# Refining a nanobody against a T9SS type A sorting domain-containing protein

The target is a bacterial T9SS type A sorting domain-containing protein.

Target sequence: MPTNVNTSRSDMFDRINSTERRGGHGHATIPYNKYTMITKVTVRPNPFYTVLTLDVSCDSNRSIIVRMFNEGGKIVKMFSWYLVKGTNVTSINELSNLESGLFLLDIIDNEGAVLFSTKITKE

Starting nanobody, numbered sequentially along its chain: QVQLQESGGGLVQPGGSLRLSCAASGRTDDIYTMGWFRQAPGKGREFVASIHWFFDPIDYTDSVKGRFTISRDNAKNTMYLQMNNLKPEDTATYYCARKTFPPSSEGGIGEYHWGQGTQVTVSS

The predicted pose of the binder on its target:
């Protein structure tokens, strides 16, 4: 297989031109998340009541999709968020009408690949 | 450390079916997702399907929706990809992947752990 130097992902992060080229076997020498740009995610507070704050750092500009699921697997919040290189902060509001309990919050790319996932609890 | 072993690849005619398996060993009580990615010659690795560790949300890339089904057997620590109505463009090496996530308070992003891949070839 090709790789006398040349070398990769979720569709976009495998943009290393047709020659990464690589050597090893398995061909997965470049970690998926290193090219997808998200470097840090903080979700607070946990437990939450009416508002969540998301703090997302990235190394390149791009859109992501944030989703929240209830215990039945139903999406209760979902939105696109355009990230700018560096630290990005937003709030998810209007959460008081959700039932108390466990929720899954994730971040996906436009292909559906999960970039981040965590469990949070509503009081 | 997690180790992942795929199986089930092969040669099949268009319209055929294959079922891929991914057996995982090591700890599985962290926060993680399991999924399938694929890589065709000369292309980058692309997302195919995933299943979450919690509540089991499932995602598919658009080109496989309705044809592929991901599932997991927690007792066997094994994930499956049922691939129906296979097309030549599905030809690729298929990789099992597990992505772990640290607690949200730590601010990390986690890492992928990859299997070795299994070849799927769809040709007449």

All structures and changes in binding described here are computed predictions, unconfirmed by measurement.

## CDR3 and the surface around target D106 and V114

Introducing K99L and I109V into the binder's CDR3 increases its predicted affinity. K99 only grazes target V114 and L115, whereas L99 rests against both and against target Y32. Position 109 trades target I38 for Y32, and the shifted pose brings binder Y112 onto target Y35. Leucine plausibly suits this nonpolar patch better than charged lysine, although neither substitution is tested alone. This candidate becomes the current lead.

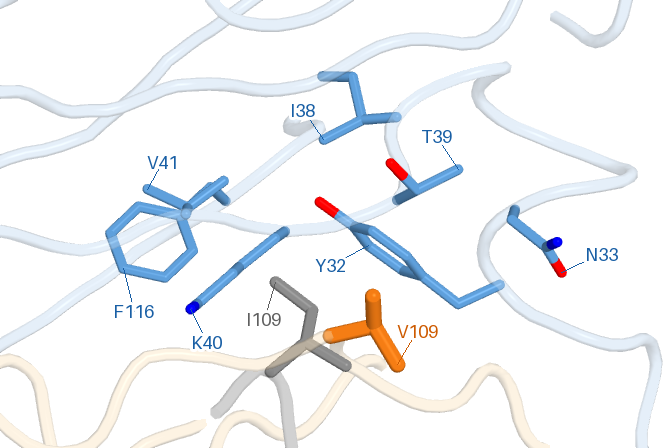
I109V, with the old side chain in gray, the new in orange, and target residues including Y32, I38 and T39 in blue. Each close-up shows one of several predicted models, with close polar atoms joined by dashes; the text follows the consensus of the predictions, so the two can differ.

The H52K, F101V, S104D and G107T candidate's predicted affinity sinks below that of the current lead. In CDR2, K52 forms a salt bridge with target D106, but loses histidine's hydrogen bond to target S117 and sits near the positive target R67. In CDR3, V101 covers less surface than phenylalanine, and position 104 loses its backbone hydrogen bond to target V43. These losses may outweigh the new bridge.

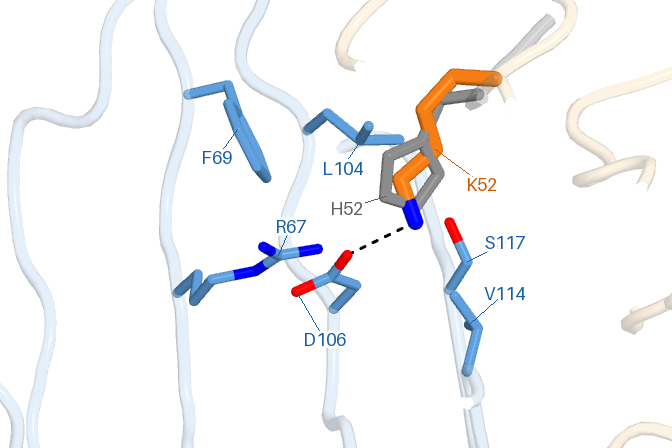
H52K beside target R67, D106 and S117.

Carrying H52R, E106D and G108Y, the binder is expected to attach less firmly than the current lead. R52 pairs with target D106 and Y108 meets target F116, but CDR3 loses backbone hydrogen bonds to target V41 and V43. Loosening the loop from that strand is a possible cause.

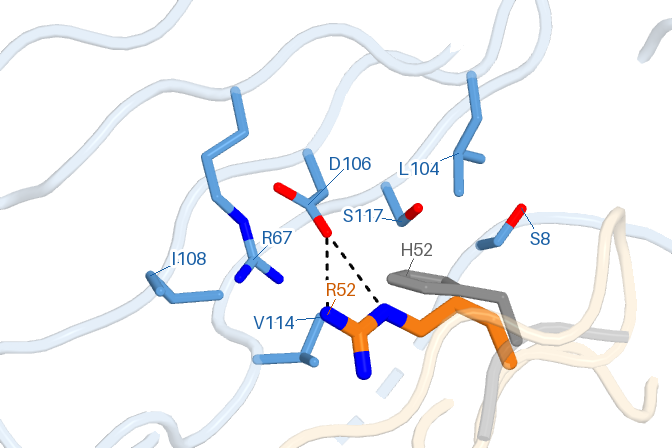
H52R among target R67, L104, D106 and V114.

In the presence of T33A and E106D, modelled binding appears greatly diminished, and no reliable pose emerges. In the current lead, T33 of CDR1 touches target V114, while binder E106 has no stable partner. That casts suspicion on the shortening of T33 without isolating it.

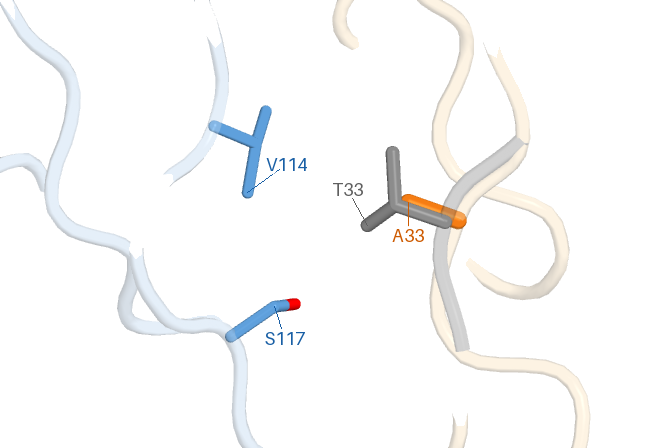
T33A overlaid on the current lead's pose, near target V114 and S117.

With Y32K, F101V and E106D, the binder's predicted affinity falls sharply, and its placement is uncertain. Of the replaced residues, only F101 has steady contacts, lying across target L115, F116 and S117. Valine would cover less of that strand, but the contacts alone do not explain so large a drop.

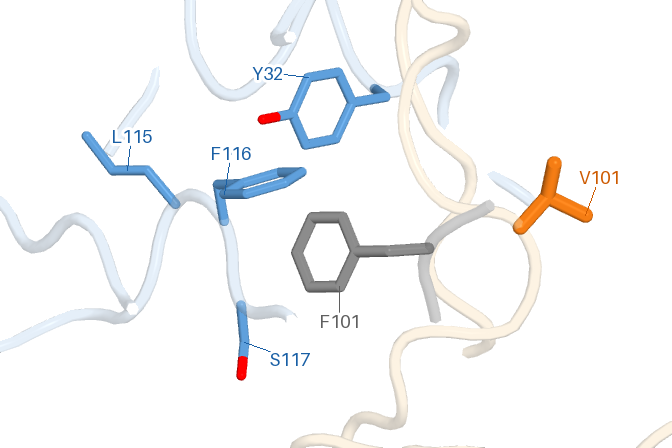
F101V overlaid on the current lead's pose, near target L115, F116 and S117.

Introducing H52R, F101V and G108Y increases the binder's predicted affinity. R52 replaces histidine's hydrogen bonds with a salt bridge to target D106, V101 only brushes target S117, and Y108 leans on target K40. As the pose shifts, binder G107 takes over the backbone bond to target V41, and binder I31 reaches target K119.

Each of these substitutions has already appeared in a candidate predicted to bind more weakly, so their value seems to depend on the combination. All three pass into the current lead.

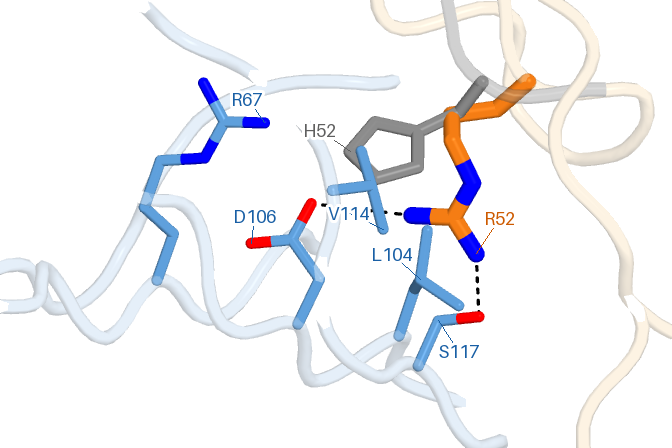
H52R with target R67, D106 and V114.

## The target strand from T39 to R44 and its surroundings

With Y32K, S105G, G107T and G110P, the candidate's computed affinity rises above that of the current lead. Binder position 32 has no steady contact before or after. Positions 105 and 107 give up backbone bonds to target V43 and V41, but binder E106 and Y108 now make them. T107 also touches target K40 and hydrogen-bonds to target T42, while P110 gains a contact with target I38.

Threonine and proline are less flexible than glycine and may settle the loop in this new alignment. The current lead takes on all four substitutions.

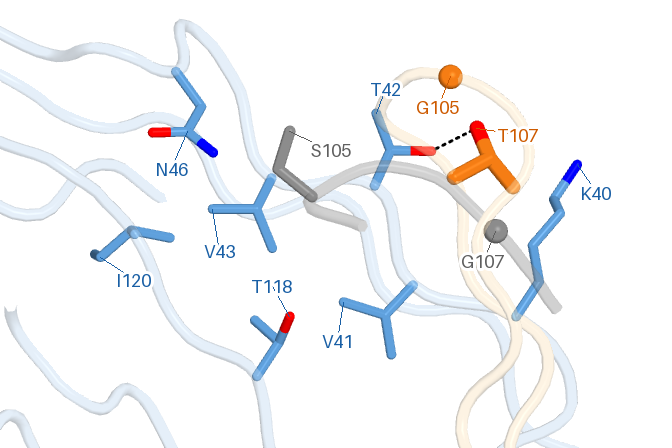
G107T and S105G along target K40, V41, T42 and V43.

Carrying I31F, D59A, T107R and Y112W, the binder is predicted to attach far less firmly, with no dependable pose. Alanine cannot keep D59's salt bridge to target R67, and arginine replaces T107 beside the positive target K40. Either could be costly, as could extra bulk where I31 meets target K119 or Y112 meets target Y35.

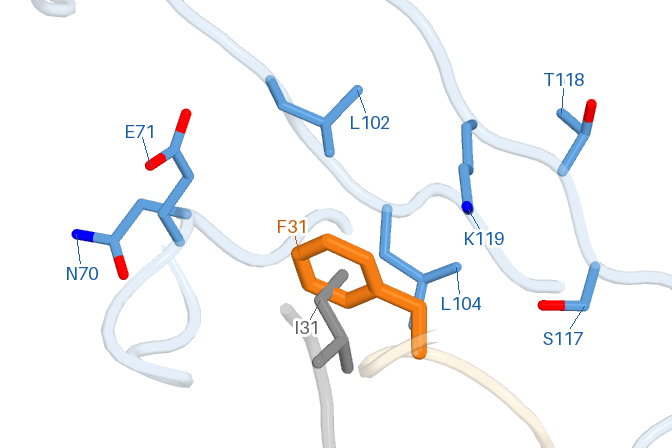
I31F with target L102, T118 and K119.

In the presence of R52K, T100S, E106D and P110A, predicted binding appears much weaker, and the complex cannot be modelled with confidence. In the current lead, R52 pairs with target D106, E106 lies against target R44, P110 touches target I38, and T100 has no steady partner. Even mostly conservative substitutions can be costly together, though the cause here is unresolved.

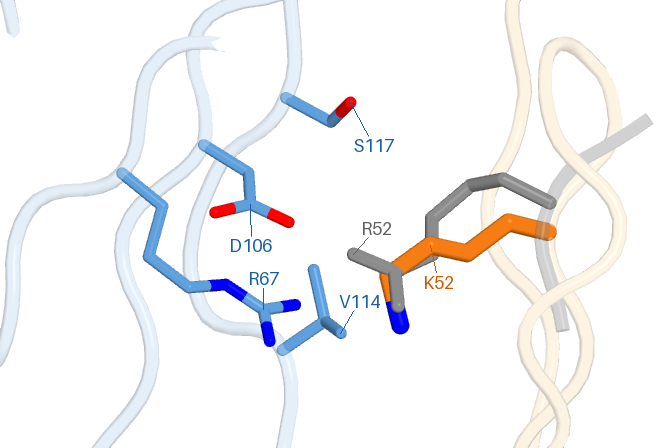
R52K near target R67, D106 and V114.

When the binder is modified by Y108L and Y112N, its predicted affinity falls steeply, leaving no trustworthy pose. Y108 normally nestles against target V43, F116 and T118, and Y112 against target Y35 and T36. The smaller replacements probably cannot cover what the two aromatic rings do.

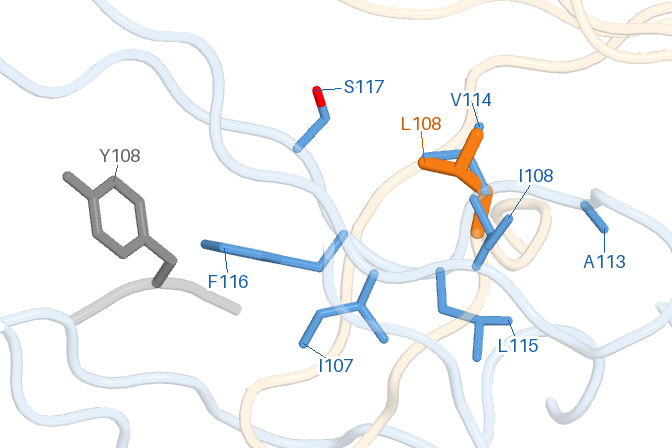
Y108L overlaid on the current lead's pose, with target V114, L115 and F116.

Introducing P57I, I58T and E106D leaves predicted affinity about unchanged. I57 keeps proline's contacts with target F69 and L104 and adds G73, while position 58 still lacks a steady partner. Binder D106 touches target T42 instead of R44 but preserves the backbone bond to V43, which may explain the tolerance. The current lead stays as it is.

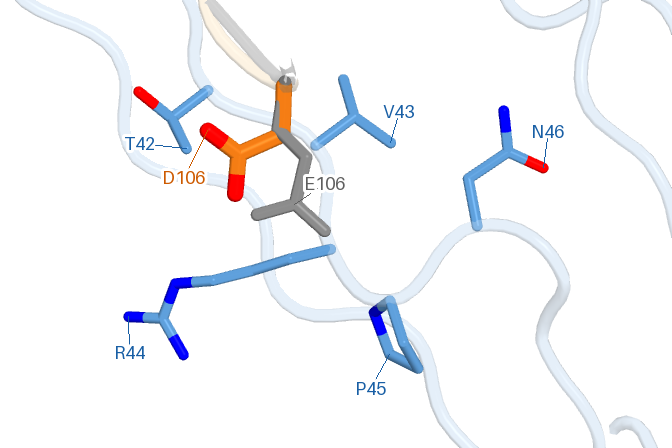
E106D beside target T42, V43 and R44.

## CDR2 and CDR3 on the hydrophobic face around target L104 and F116

The F54L, P57E and L99G candidate's predicted affinity sinks far below that of the current lead. L54 keeps target K119 but loses L102 and L104, E57 also loses target L104, and G99 has no side chain to reach target V114 and F116. Stripping nonpolar contact from two loops at once is the likely cost.

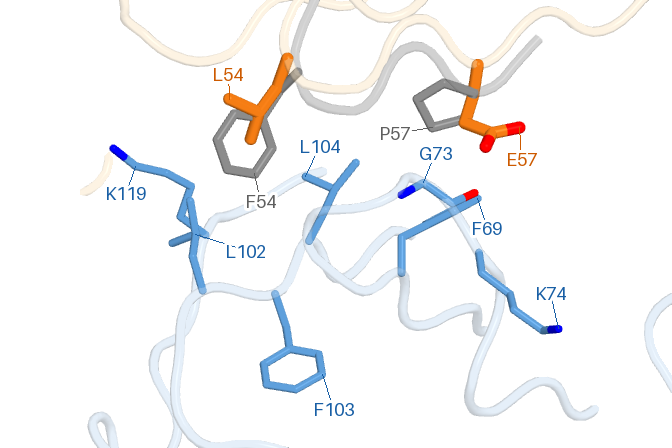
F54L and P57E near target F69, L102, L104 and K119.

Carrying F55L, D59S, L99F and Y112I, the binder is expected to attach much less firmly. F55 spans target F69 to E71 and L102 to L104, whereas leucine retains only E71 and L104. S59 loses the salt bridge to target R67, F99 leaves target V114 and F116 for Y32, and I112 lacks tyrosine's hydrogen bond to the target V114 backbone. Any of these may contribute.

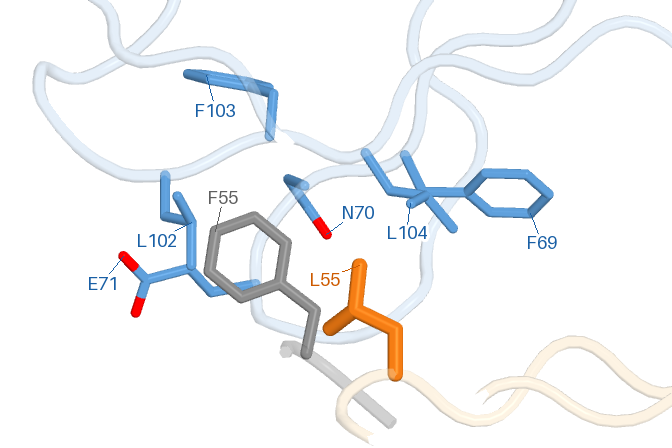
F55L among target F69, E71, L102 and L104.

In the presence of R52M and E106I, computed binding appears strongly diminished. M52 still touches target D106 and V114 but cannot form a salt bridge. I106 rests on target T42, without the earlier backbone bond to V43. Nonpolar contact seems a poor exchange for these polar links.

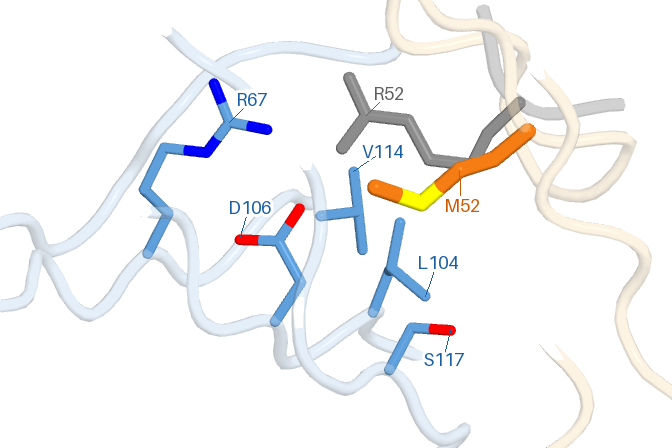
R52M beside target L104, D106 and V114.

With R52F, L99Y and Y108M, the binder's predicted affinity drops a long way, and no pose is convincing. The substitutions remove the charge facing target D106, enlarge the side chain at target V114 and F116, and take away the ring at target V43 and T118. Their separate effects are unknown.

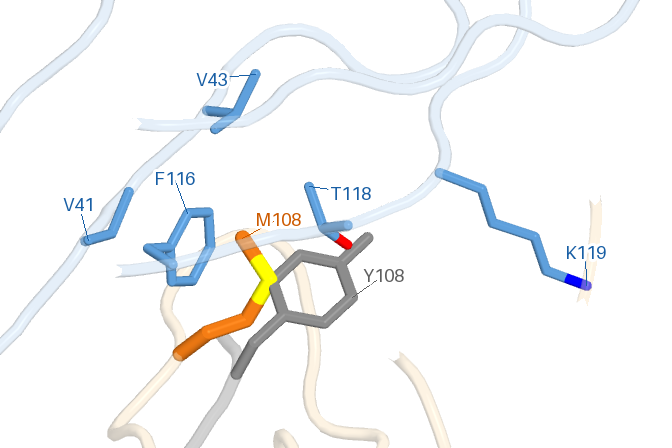
Y108M with target V43, F116 and T118.

## Contacts around target R44 and K119

Introducing D30N, F55G, E106R and V109L greatly decreases predicted affinity and leaves the pose undetermined. N30 lacks the charge that pairs D30 with target K119, glycine removes F55's broadly engaged ring, and R106 could repel target R44. V109 makes only glancing contact with target T39, so it is a less obvious suspect.

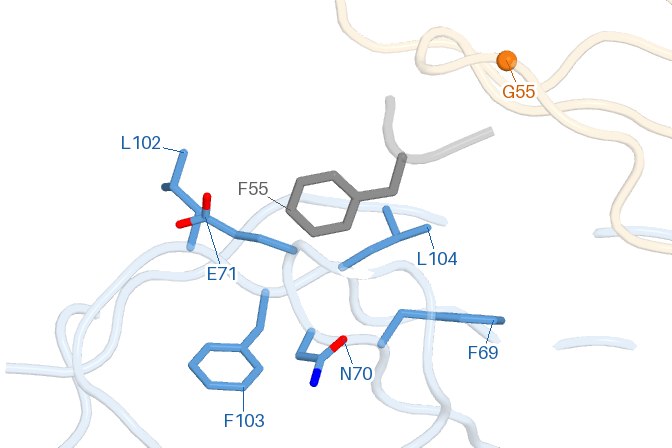
F55G overlaid on the current lead's pose, near target F69, E71 and L104.

The W53L, S104D, E106D and P110A candidate's modelled affinity falls below that of the current lead. Binder positions 53 and 104 have no steady contacts in either design. Binder D106 keeps the backbone bond to target V43 but leaves R44, and A110 only skims target I38, where proline sits closely. The pose also shifts, parting binder D30 from target K119 and binder Y108 from target V43, so the cost may be partly indirect.

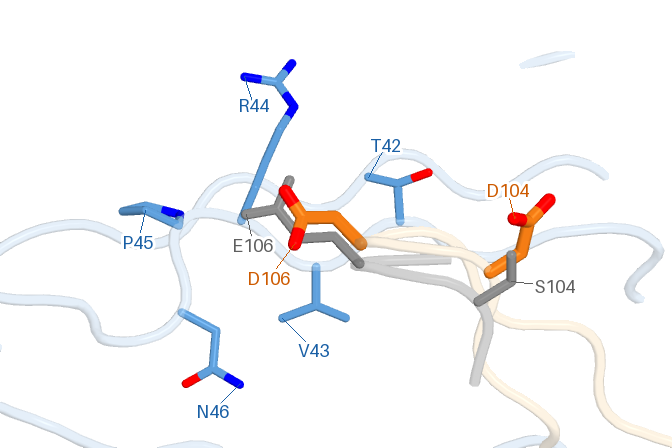
E106D and S104D near target T42, V43 and R44.

## The whole interface

The best design carries Y32K, H52R, K99L, F101V, S105G, G107T, G108Y, I109V and G110P. It has a confidently modelled interface and is predicted to bind far better than the starting nanobody.

Its sequence: QVQLQESGGGLVQPGGSLRLSCAASGRTDDIKTMGWFRQAPGKGREFVASIRWFFDPIDYTDSVKGRFTISRDNAKNTMYLQMNNLKPEDTATYYCARLTVPPSGETYVPEYHWGQGTQVTVSS

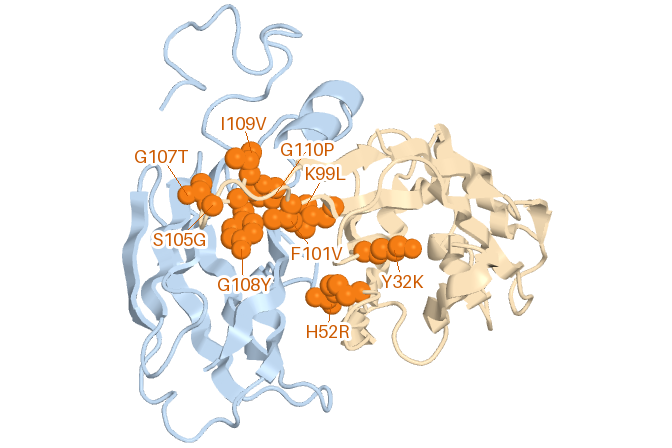
The final complex, with the target in pale blue, the binder in pale orange, and side chains that differ from the start as orange spheres.

The predictions favor broad coverage of the target's hydrophobic face: aromatic binder F54 and F55 around target L102 and L104, leucine at binder 99 against target V114 and F116, and tyrosines at binder 108 and 112. They also favor matched charges, with binder R52, D59 and D30 facing target D106, R67 and K119, respectively. In CDR3, the preferred arrangement has backbone bonds from positions 106 and 108 to target V43 and V41, a small hydrogen-bonding threonine at 107, and proline at 110.

The predictions disfavor combinations that shrink those aromatic side chains, neutralize the salt bridges or pull CDR3 off its partner strand. Because every candidate changes several residues, these preferences are inferred from combinations and remain tentative for any single position.